Side-chain changes in a minibinder against a bacterial SET domain-containing protein

The surface covered by the starting binder was a stretch of strand and the neighbouring loops on a bacterial SET domain-containing protein. It offered a row of glutamates, with hydrophobic and basic side chains nearby. The binder was a 65-residue design with two helices, the second of which lay across this surface.

Target sequence: MIDIASMVNTQHKFKIRRSAPGMGLGLFAVAPIRKGEFVIEYTGELISNEEADKRRHTKYLFEVDDHTTIDGAARSNAARYMNHFCKPNVEAEIEAGQINFYALRNIEAGEELGYDYGKEYIDEFIKPHGCKCPKHARKQA

Starting binder sequence: MLELISRIEKIFAIRVEELKSLIEKKKKKGGNIEELQEALNELRYERILFNRFARAVRKEAKAAQ

Predicted complex (target, then binder):
């Protein structure tokens, strides 16, 4: 359901459900989100980059700056469910140590949210299995 | 170039916070905030575009060292 509070930078409501084949779970908008609007924060444990290096085998590390990383592995971090899109509809901004996602275009209710994970992550975790994002997954009749 | 990029990034951050503050003020007075919200959305989008450029410049500068 659309939450009027979404227009004042409060969290939107999202649905976690199965994404395209091979992508597992995804994060889906419940209501429309306007271009430029705040979407969701990527939350988690704030750790040093040295500690993050010890955790490099995990999927949910998001670098904040030259010194710190957020480990978003907790399920309370709904943003962790966003899949990689080669043509994303949201993008992260670092604001006062927080990772905030904003809409790159108007997003319809029910649409899956995705962002560009970055080359290093893609090379390690995605390319060995082929990218299955909406752009690279051919439409099936 | 890096110092200028950093200054522009700070200007964006300041302008975003100013718009958010104006929206809150107008909302408390029962005013219509749609125009300000649209301006905030536009500013956030433009900040994204600038930050893509800033990251590319920083990446190139770091590779040159």
């Amino acid at each position: 359901m659309i939450d009027i509070a979404s227009m004042v930078n409060t969290q939107h409501k999202f649905k976690i459900r199965r994404s395209a084949p091979g992508m597992g779970l995804g994060l889906f908008a419940v209501a429309p989100i306007r271009k430029g609007e705040f979407v969701i924060e990527y939350t988690g444990e704030l750790i040093s980059n040295e500690e993050a290096d010890k955790r490099r085998h995990t999927k949910y590390l998001f670098e904040v700056d030259d010194h710190t990383t957020i480990d978003g592995a907790a399920r309370s971090n709904a943003a962790r469910y966003m899949n990689h899109f080669c043509k994303p509809n949201v993008e992260a901004e670092i604001e006062a140590g927080q990772i905030n996602f904003y809409a790159l275009r108007n997003i319809e209710a029910g649409e899956e949210l995705g962002y560009d994970y970055g080359k290093e992550y893609i090379d390690e975790f995605i390319k060995p299995h082929g990218c299955k994002c909406p752009k690279h997954a051919r439409k099936q009749a | 170039m890096l110092e200028l990029i950093s200054r522009i990034e700070k200007i964006f951050a300041i302008r975003v916070e100013e718009l958010k503050s104006l929206i809150e003020k107008k909302k408390k007075k029962g005013g219509n905030i749609e125009e300000l919200q649209e301006a905030l959305n536009e500013l956030r989008y433009e900040r994204i575009l600038f930050n893509r450029f800033a990251r590319a410049v920083r990446k190139e500068a770091k590779a040159a060292q």

All structures and binding changes described here were predicted by a computational model, and none was observed in an experiment. Each variant was made from the baseline, the best design up to that point, and its changes were carried forward only if it improved on that design.

Variant 1. Asn51Thr changed a residue in the binder's second helix that lay against the target's Glu93 and hydrogen-bonded to it. The change was predicted to make the design bind worse. The variant could not be placed reliably on the target, so its contacts were unknown. Threonine is shorter and branches near the backbone, and its hydroxyl may not have reached the carboxylate as the amide had.

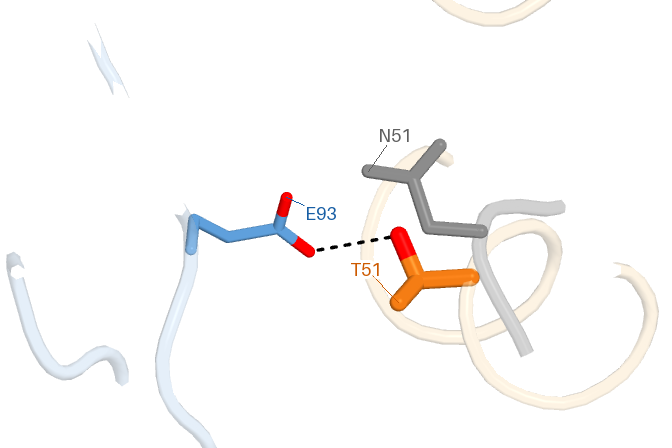
Asn51Thr beside the target's Glu93, with the old side chain in gray, the new one in orange and target residues in blue. In every panel, a dashed line is a polar contact in that particular model; the description keeps to bonds found in a majority of the models.

Variant 2. Ile48Leu, Asn51Arg and Lys62Glu were made together in the second helix. Ile48 had nestled among the target's Glu91, Glu93, Tyr102 and Leu104, Asn51 had bonded to Glu93, and Lys62 had no lasting contact. Per the model, binding moved downward from the baseline. No dependable pose emerged. A different shape at 48 or a much longer side chain at 51 could have spoiled a close fit, but the effects could not be separated.

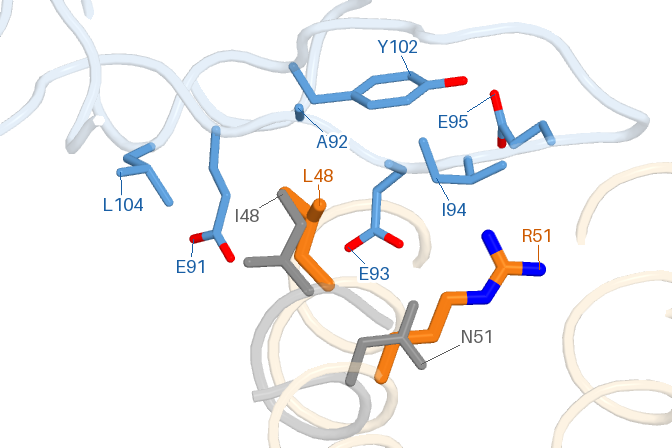
Ile48Leu and Asn51Arg with the target's Glu91 to Glu95, Tyr102 and Leu104.

Variant 3. Glu34Tyr replaced a second-helix glutamate that formed a salt bridge with the target's Arg34. Judged against the baseline, the variant's predicted hold was looser. Its position on the target was uncertain. The lost charge pair, the added bulk of the ring, or both may have been responsible.

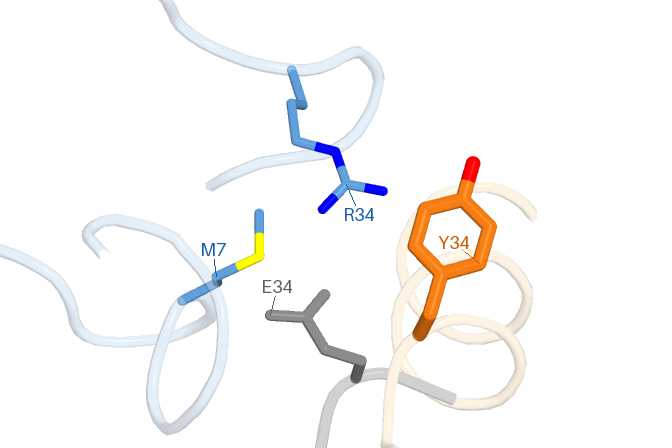
Glu34Tyr with the target's Met7 and Arg34.

Variant 4. Asn51Leu returned to the binder's hydrogen bond with the target's Glu93. The model had the design binding worse, and gave no trustworthy placement. Leucine is roughly the size of asparagine but cannot donate a side-chain hydrogen bond. Taken with threonine, this suggested that the site needed both a polar group and the reach to use it.

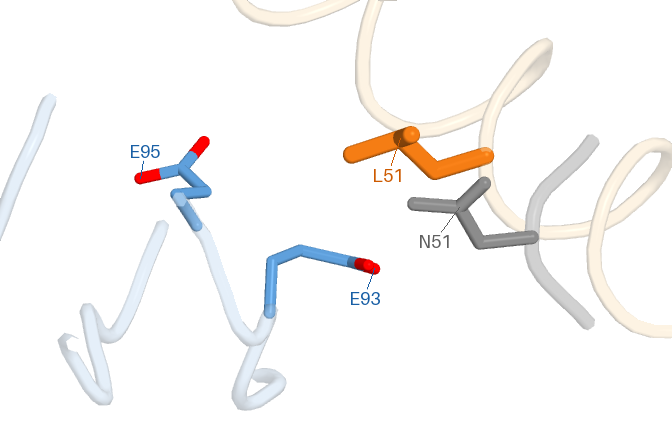
Asn51Leu with the target's Glu93 and Glu95.

Variant 5. Lys20Arg in the first helix was combined with Arg52Val and Arg55Lys in the second. Lys20 had no regular partner, while both arginines formed salt bridges with the target's Glu91, and Arg52 also lay against it. Computed binding moved sharply downward, and the pose was unresolved. Valine removed a charge and lysine offered fewer hydrogen-bond donors than arginine, so weaker pairing with Glu91 was plausible, although no change was isolated.

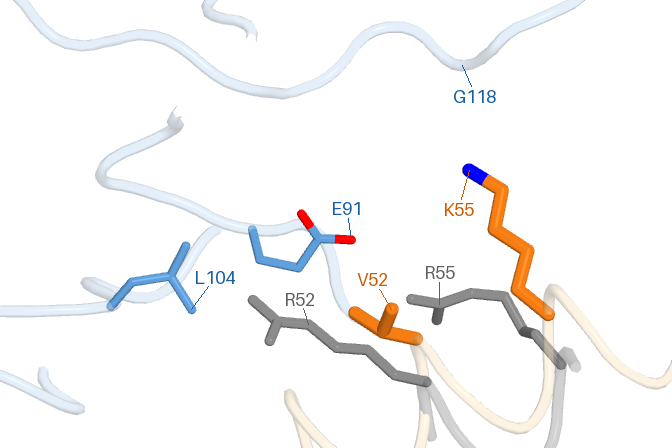
Arg52Val and Arg55Lys with the target's Glu91, Leu104 and Gly118.

Variant 6. Ile33Thr, Glu34Asp and Arg52Lys all fell in the second helix. Ile33 had no persistent target contact, Glu34 paired with the target's Arg34, and Arg52 paired with its Glu91. The modelled hold was looser than the baseline's, with no reliable pose. Both charges had been kept, which hinted that side-chain length and shape mattered too. Threonine at 33 could equally have unsettled the helix.

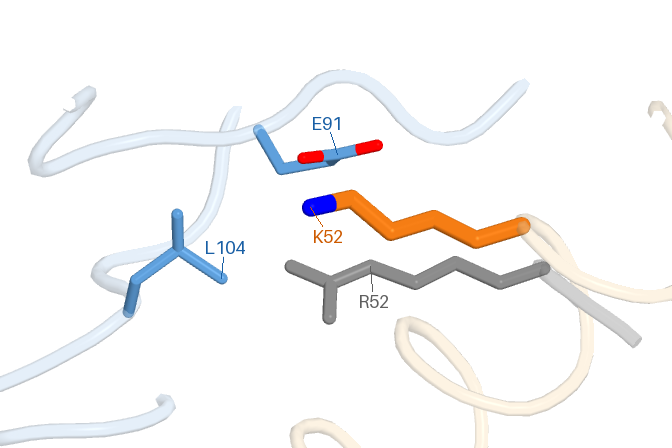
Arg52Lys with the target's Glu91 and Leu104.

Variant 7. Glu9Gln removed a negative charge from a first-helix position that made no sustained contact with the target. The change was predicted to make the design bind better. Gln9 made no such contact either, so the contacts did not explain the gain. Less repulsion from an acidic target surface was one possibility. This variant became the baseline.

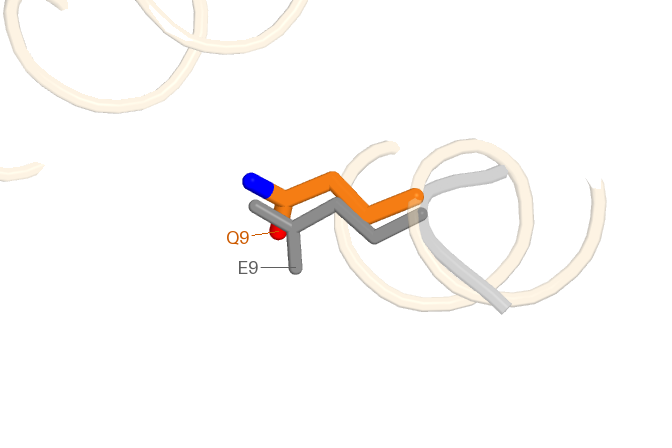
Glu9Gln, with no target residue close enough to be drawn.

Variant 8. Tyr45Thr changed a second-helix residue that rested on the target's Lys35 and Leu104. Per the model, binding moved downward. Thr45 still touched Lys35 but no longer reached Leu104, and the binder's Glu24 lost contact with the target's Met7. The small side chain probably could not span the nonpolar surface that the ring had covered.

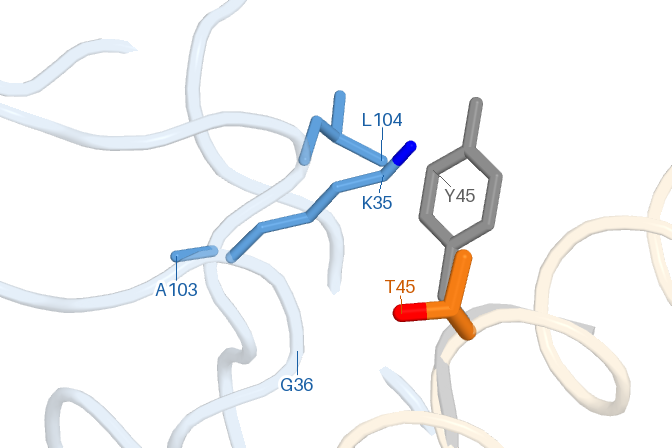
Tyr45Thr with the target's Lys35, Gly36, Ala103 and Leu104.

Variant 9. Arg47Tyr replaced a second-helix arginine that lay along the target's Glu95 and formed a salt bridge with it. Against the baseline, the predicted hold was looser. Tyr47 found no lasting partner, and the binder's Glu24 and Ile48 lost touch with the target's Met7 and Leu104, respectively. A neutral ring apparently could not stand in for a flexible cation beside the glutamates.

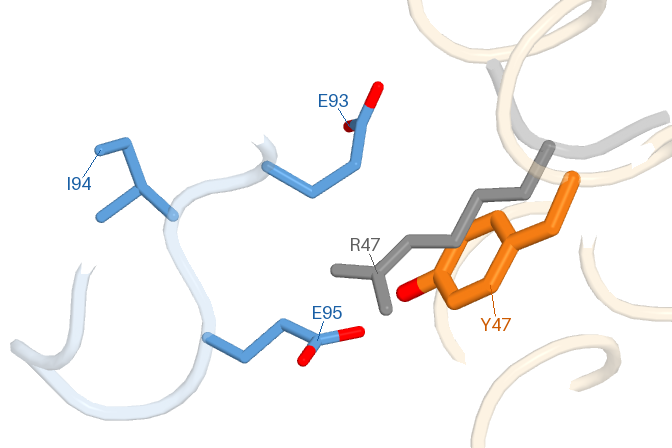
Arg47Tyr with the target's Glu93, Ile94 and Glu95.

Variant 10. Asn41Gln, Arg44Tyr and Tyr45Gly altered the middle of the second helix. Asn41 had covered the target's Gly36 and Glu37, Arg44 had hydrogen-bonded to Asn9 and leaned on Tyr102, and Tyr45 had rested on Lys35 and Leu104. The changes were predicted to make the design bind far worse, and it could not be placed with confidence. Glycine removes the side chain and tends to destabilise helices, but either of the other changes may have contributed.

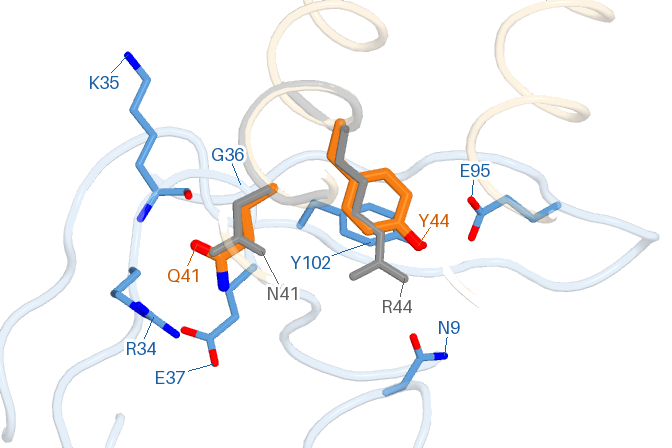
Asn41Gln and Arg44Tyr, laid onto the earlier design's pose, near the target's Asn9, Arg34 to Glu37, Glu95 and Tyr102.

Variant 11. Glu35Ala changed a second-helix residue with no regular target contact. Modelled binding moved neither up nor down to any clear degree, and Ala35 also stayed off the target. Removing a negative charge was therefore no general recipe for improvement. The change was not kept.

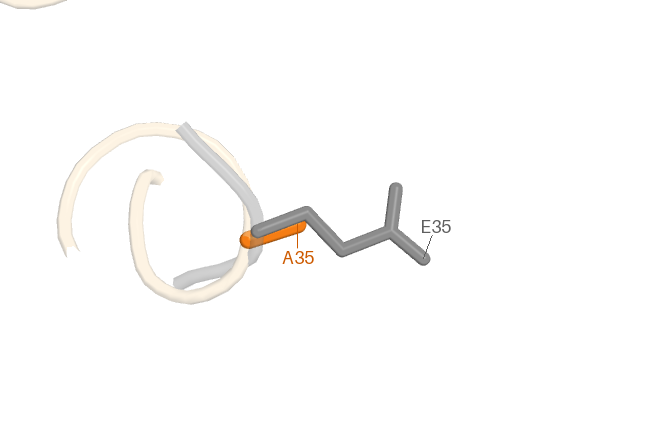
Glu35Ala, with no target residue near enough to be shown.

Variant 12. Lys28Glu reversed the charge of a first-helix residue that only grazed the target's Ile2. The predicted hold was about as firm as the baseline's. Glu28 had no consistent contact, and the binder's Glu24 came away from the target's Met7. These peripheral contacts seemed to contribute little, and Lys28 stayed.

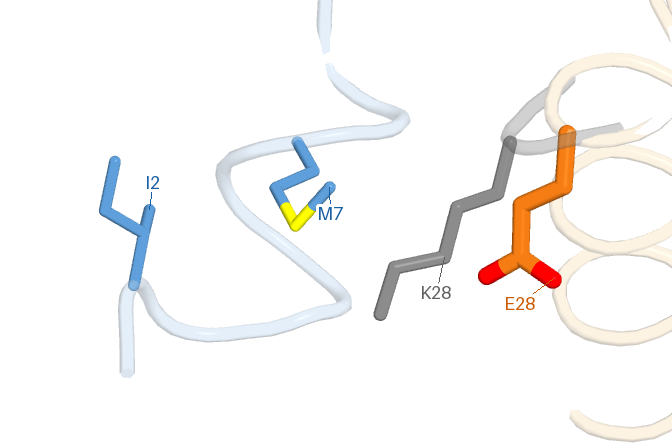
Lys28Glu with the target's Ile2 and Met7.

Variant 13. Lys20Met changed a first-helix residue that, in the current baseline, lay against the target's Val8. The model had the design binding far better. Met20 kept that contact and also reached Ile4 and Ala5, all on the target's N-terminal helix. Methionine is long and flexible like lysine but uncharged, so it could probably settle into this hydrophobic patch without the cost of burying a charge. This variant became the baseline.

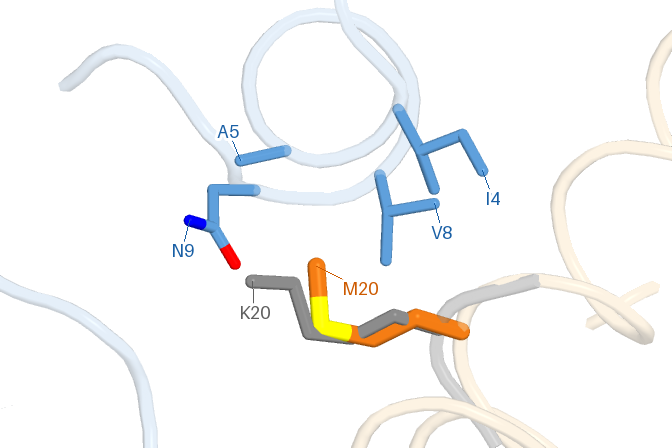
Lys20Met with the target's Ile4, Ala5, Val8 and Asn9.

Variant 14. Ile23Val in the first helix accompanied Tyr45Trp and Ile48Met in the second. Ile23 had touched the target's Val8, Tyr45 its Lys35 and Leu104, and Ile48 its Glu91, Glu93, Tyr102 and Leu104. Predicted binding moved steeply downward, and no credible pose remained. All the replacements were hydrophobic, which suggested that shape mattered as well. Tryptophan and methionine may have crowded each other near Leu104, but the cause was not isolated.

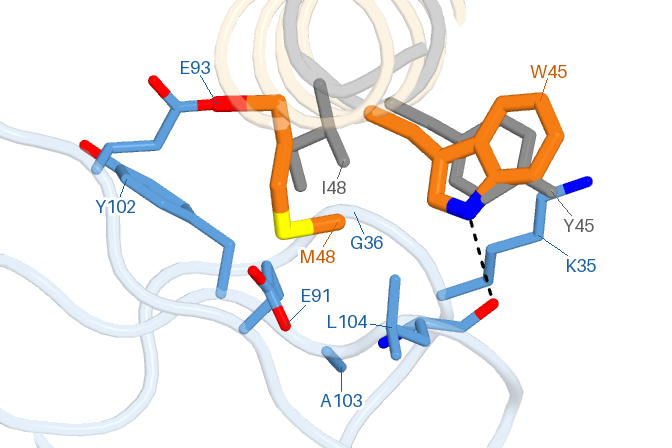
Tyr45Trp and Ile48Met with the target's Lys35, Gly36, Glu91, Glu93 and Tyr102 to Leu104.

Variant 15. Tyr45Phe removed the hydroxyl from the binder ring that rested on the target's Lys35 and Leu104. The modelled hold was neither clearly firmer nor looser. Phe45 kept both contacts. Set beside the loss with threonine, this implied that the ring did the work and the hydroxyl was dispensable. The baseline retained tyrosine.

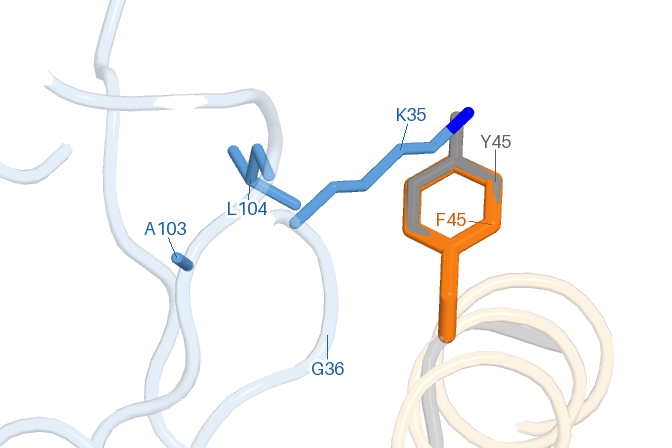
Tyr45Phe with the target's Lys35, Gly36, Ala103 and Leu104.

Variant 16. Ile23Val, Lys28Leu and Tyr45Ser spanned both helices. Ile23 had touched the target's Val8, Lys28 now lay against its Met7, and Tyr45 covered its Lys35 and Leu104. The changes were predicted to make the design bind far worse. Val23 still met Val8, Leu28 had no stable contact, and Ser45 merely brushed Lys35 and Gly36. Loss of the ring was the likeliest cause, given the threonine result, though the other changes could have added to it.

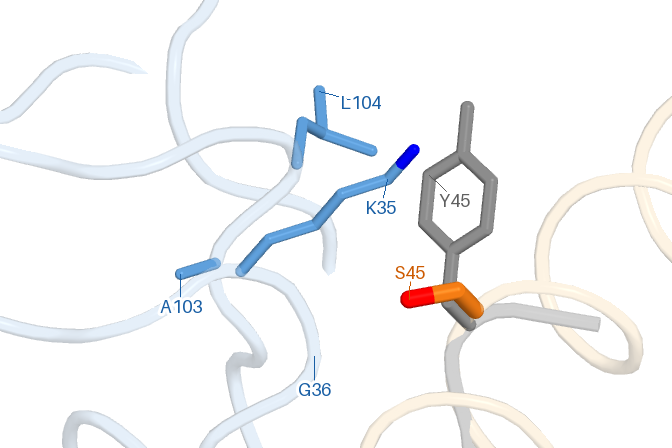
Tyr45Ser with the target's Lys35, Gly36, Ala103 and Leu104.

Variant 17. Ser6Pro, Arg7Leu and Glu24Ala all fell in the first helix. Ser6 and Arg7 had no lasting target contact, and Glu24 lay against the target's Met7. Per the model, binding moved upward. Pro6 and Leu7 stayed off the target, while Ala24 still touched Met7. Elsewhere, the binder's Arg47 gained a salt bridge with the target's Glu93, and Ile48 lost contact with Tyr102. Alanine favors helices and may have suited a nonpolar neighbour better than glutamate, but no single change could be credited. All three entered the baseline.

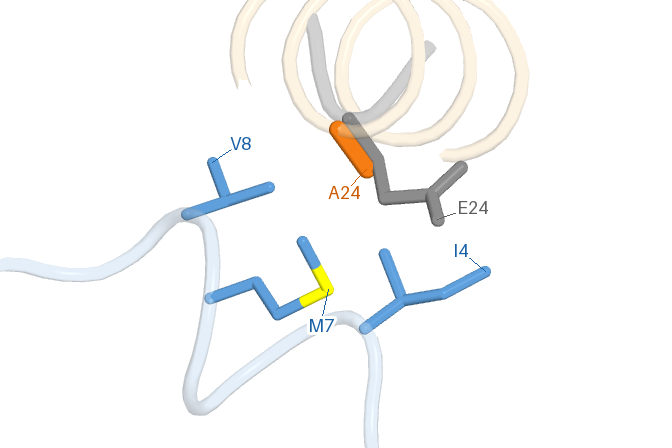
Glu24Ala with the target's Ile4, Met7 and Val8.

Variant 18. Arg52Tyr replaced a second-helix arginine that formed a salt bridge with the target's Glu91. Judged against the baseline, the predicted hold was looser. Tyr52 lay against Glu91 and hydrogen-bonded to it, so contact survived without the charge pair. A neutral hydrogen bond was apparently a poorer substitute.

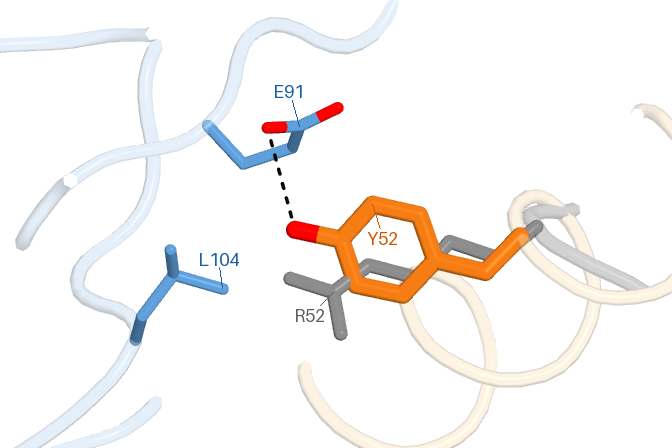
Arg52Tyr with the target's Glu91 and Leu104.

Variant 19. Lys28Glu was tried on the newer baseline, where the lysine rested on the target's Met7. The change was predicted to leave the design binding much as before. Glu28 also rested on Met7, so the sign of the charge seemed unimportant there. The binder's Glu34 lost its salt bridge with the target's Arg34 at no evident cost, which suggested that this pair was not essential. The change was not kept.

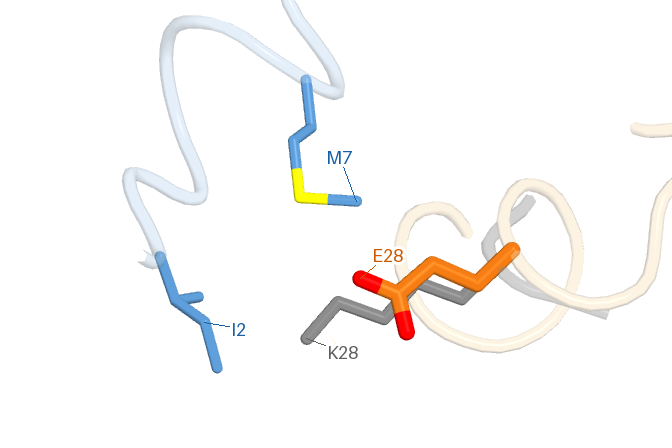
Lys28Glu with the target's Ile2 and Met7.

The best design overall was variant 17, which carried Ser6Pro, Arg7Leu, Glu9Gln, Lys20Met and Glu24Ala. It was predicted to bind far better than the starting design, with a confidently modelled interface.

Final binder sequence: MLELIPLIQKIFAIRVEELMSLIAKKKKKGGNIEELQEALNELRYERILFNRFARAVRKEAKAAQ

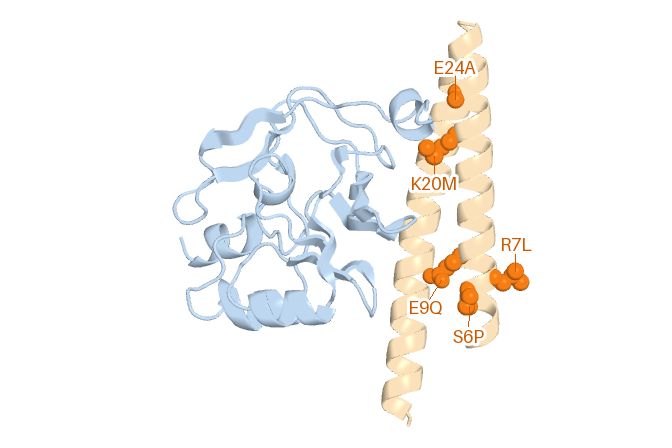
The whole final complex, with the target in pale blue, the binder in pale orange and the side chains that differ from the start as orange spheres.

Against this target, the predictions favored a binder that covered two different surfaces. On the target's N-terminal helix they favored nonpolar side chains, above all Met20 against Ile4, Ala5 and Val8. The binder's Ile23 and Ala24 sat alongside, and its Lys27 hydrogen-bonded to the backbone of the target's Met7. Position 28 accepted either charge.

On the strands and loops, they favored keeping the second helix's original chemistry. The binder needed positive charge at 47 and 52, with Arg47 facing the target's Glu93 and Glu95 and Arg52 facing Glu91, joined there by Arg55. It did best with the amide of Asn51 on Glu93, and with tyrosine or phenylalanine at 45 across Lys35 and Leu104. The binder's Asn41, Arg44 and Ile48 completed this face but, like Arg55, were changed only in combinations, so their individual needs remained uncertain. Glutamate was preferred to tyrosine at binder position 34, although its salt bridge appeared dispensable.

The predictions argued against lysine at binder position 20, small side chains at 45, threonine or leucine at 51, and neutral rings in place of the arginines facing the target's glutamates. Every variant that changed several second-helix contacts at once was also predicted to bind worse, even when it preserved their charge or hydrophobic character.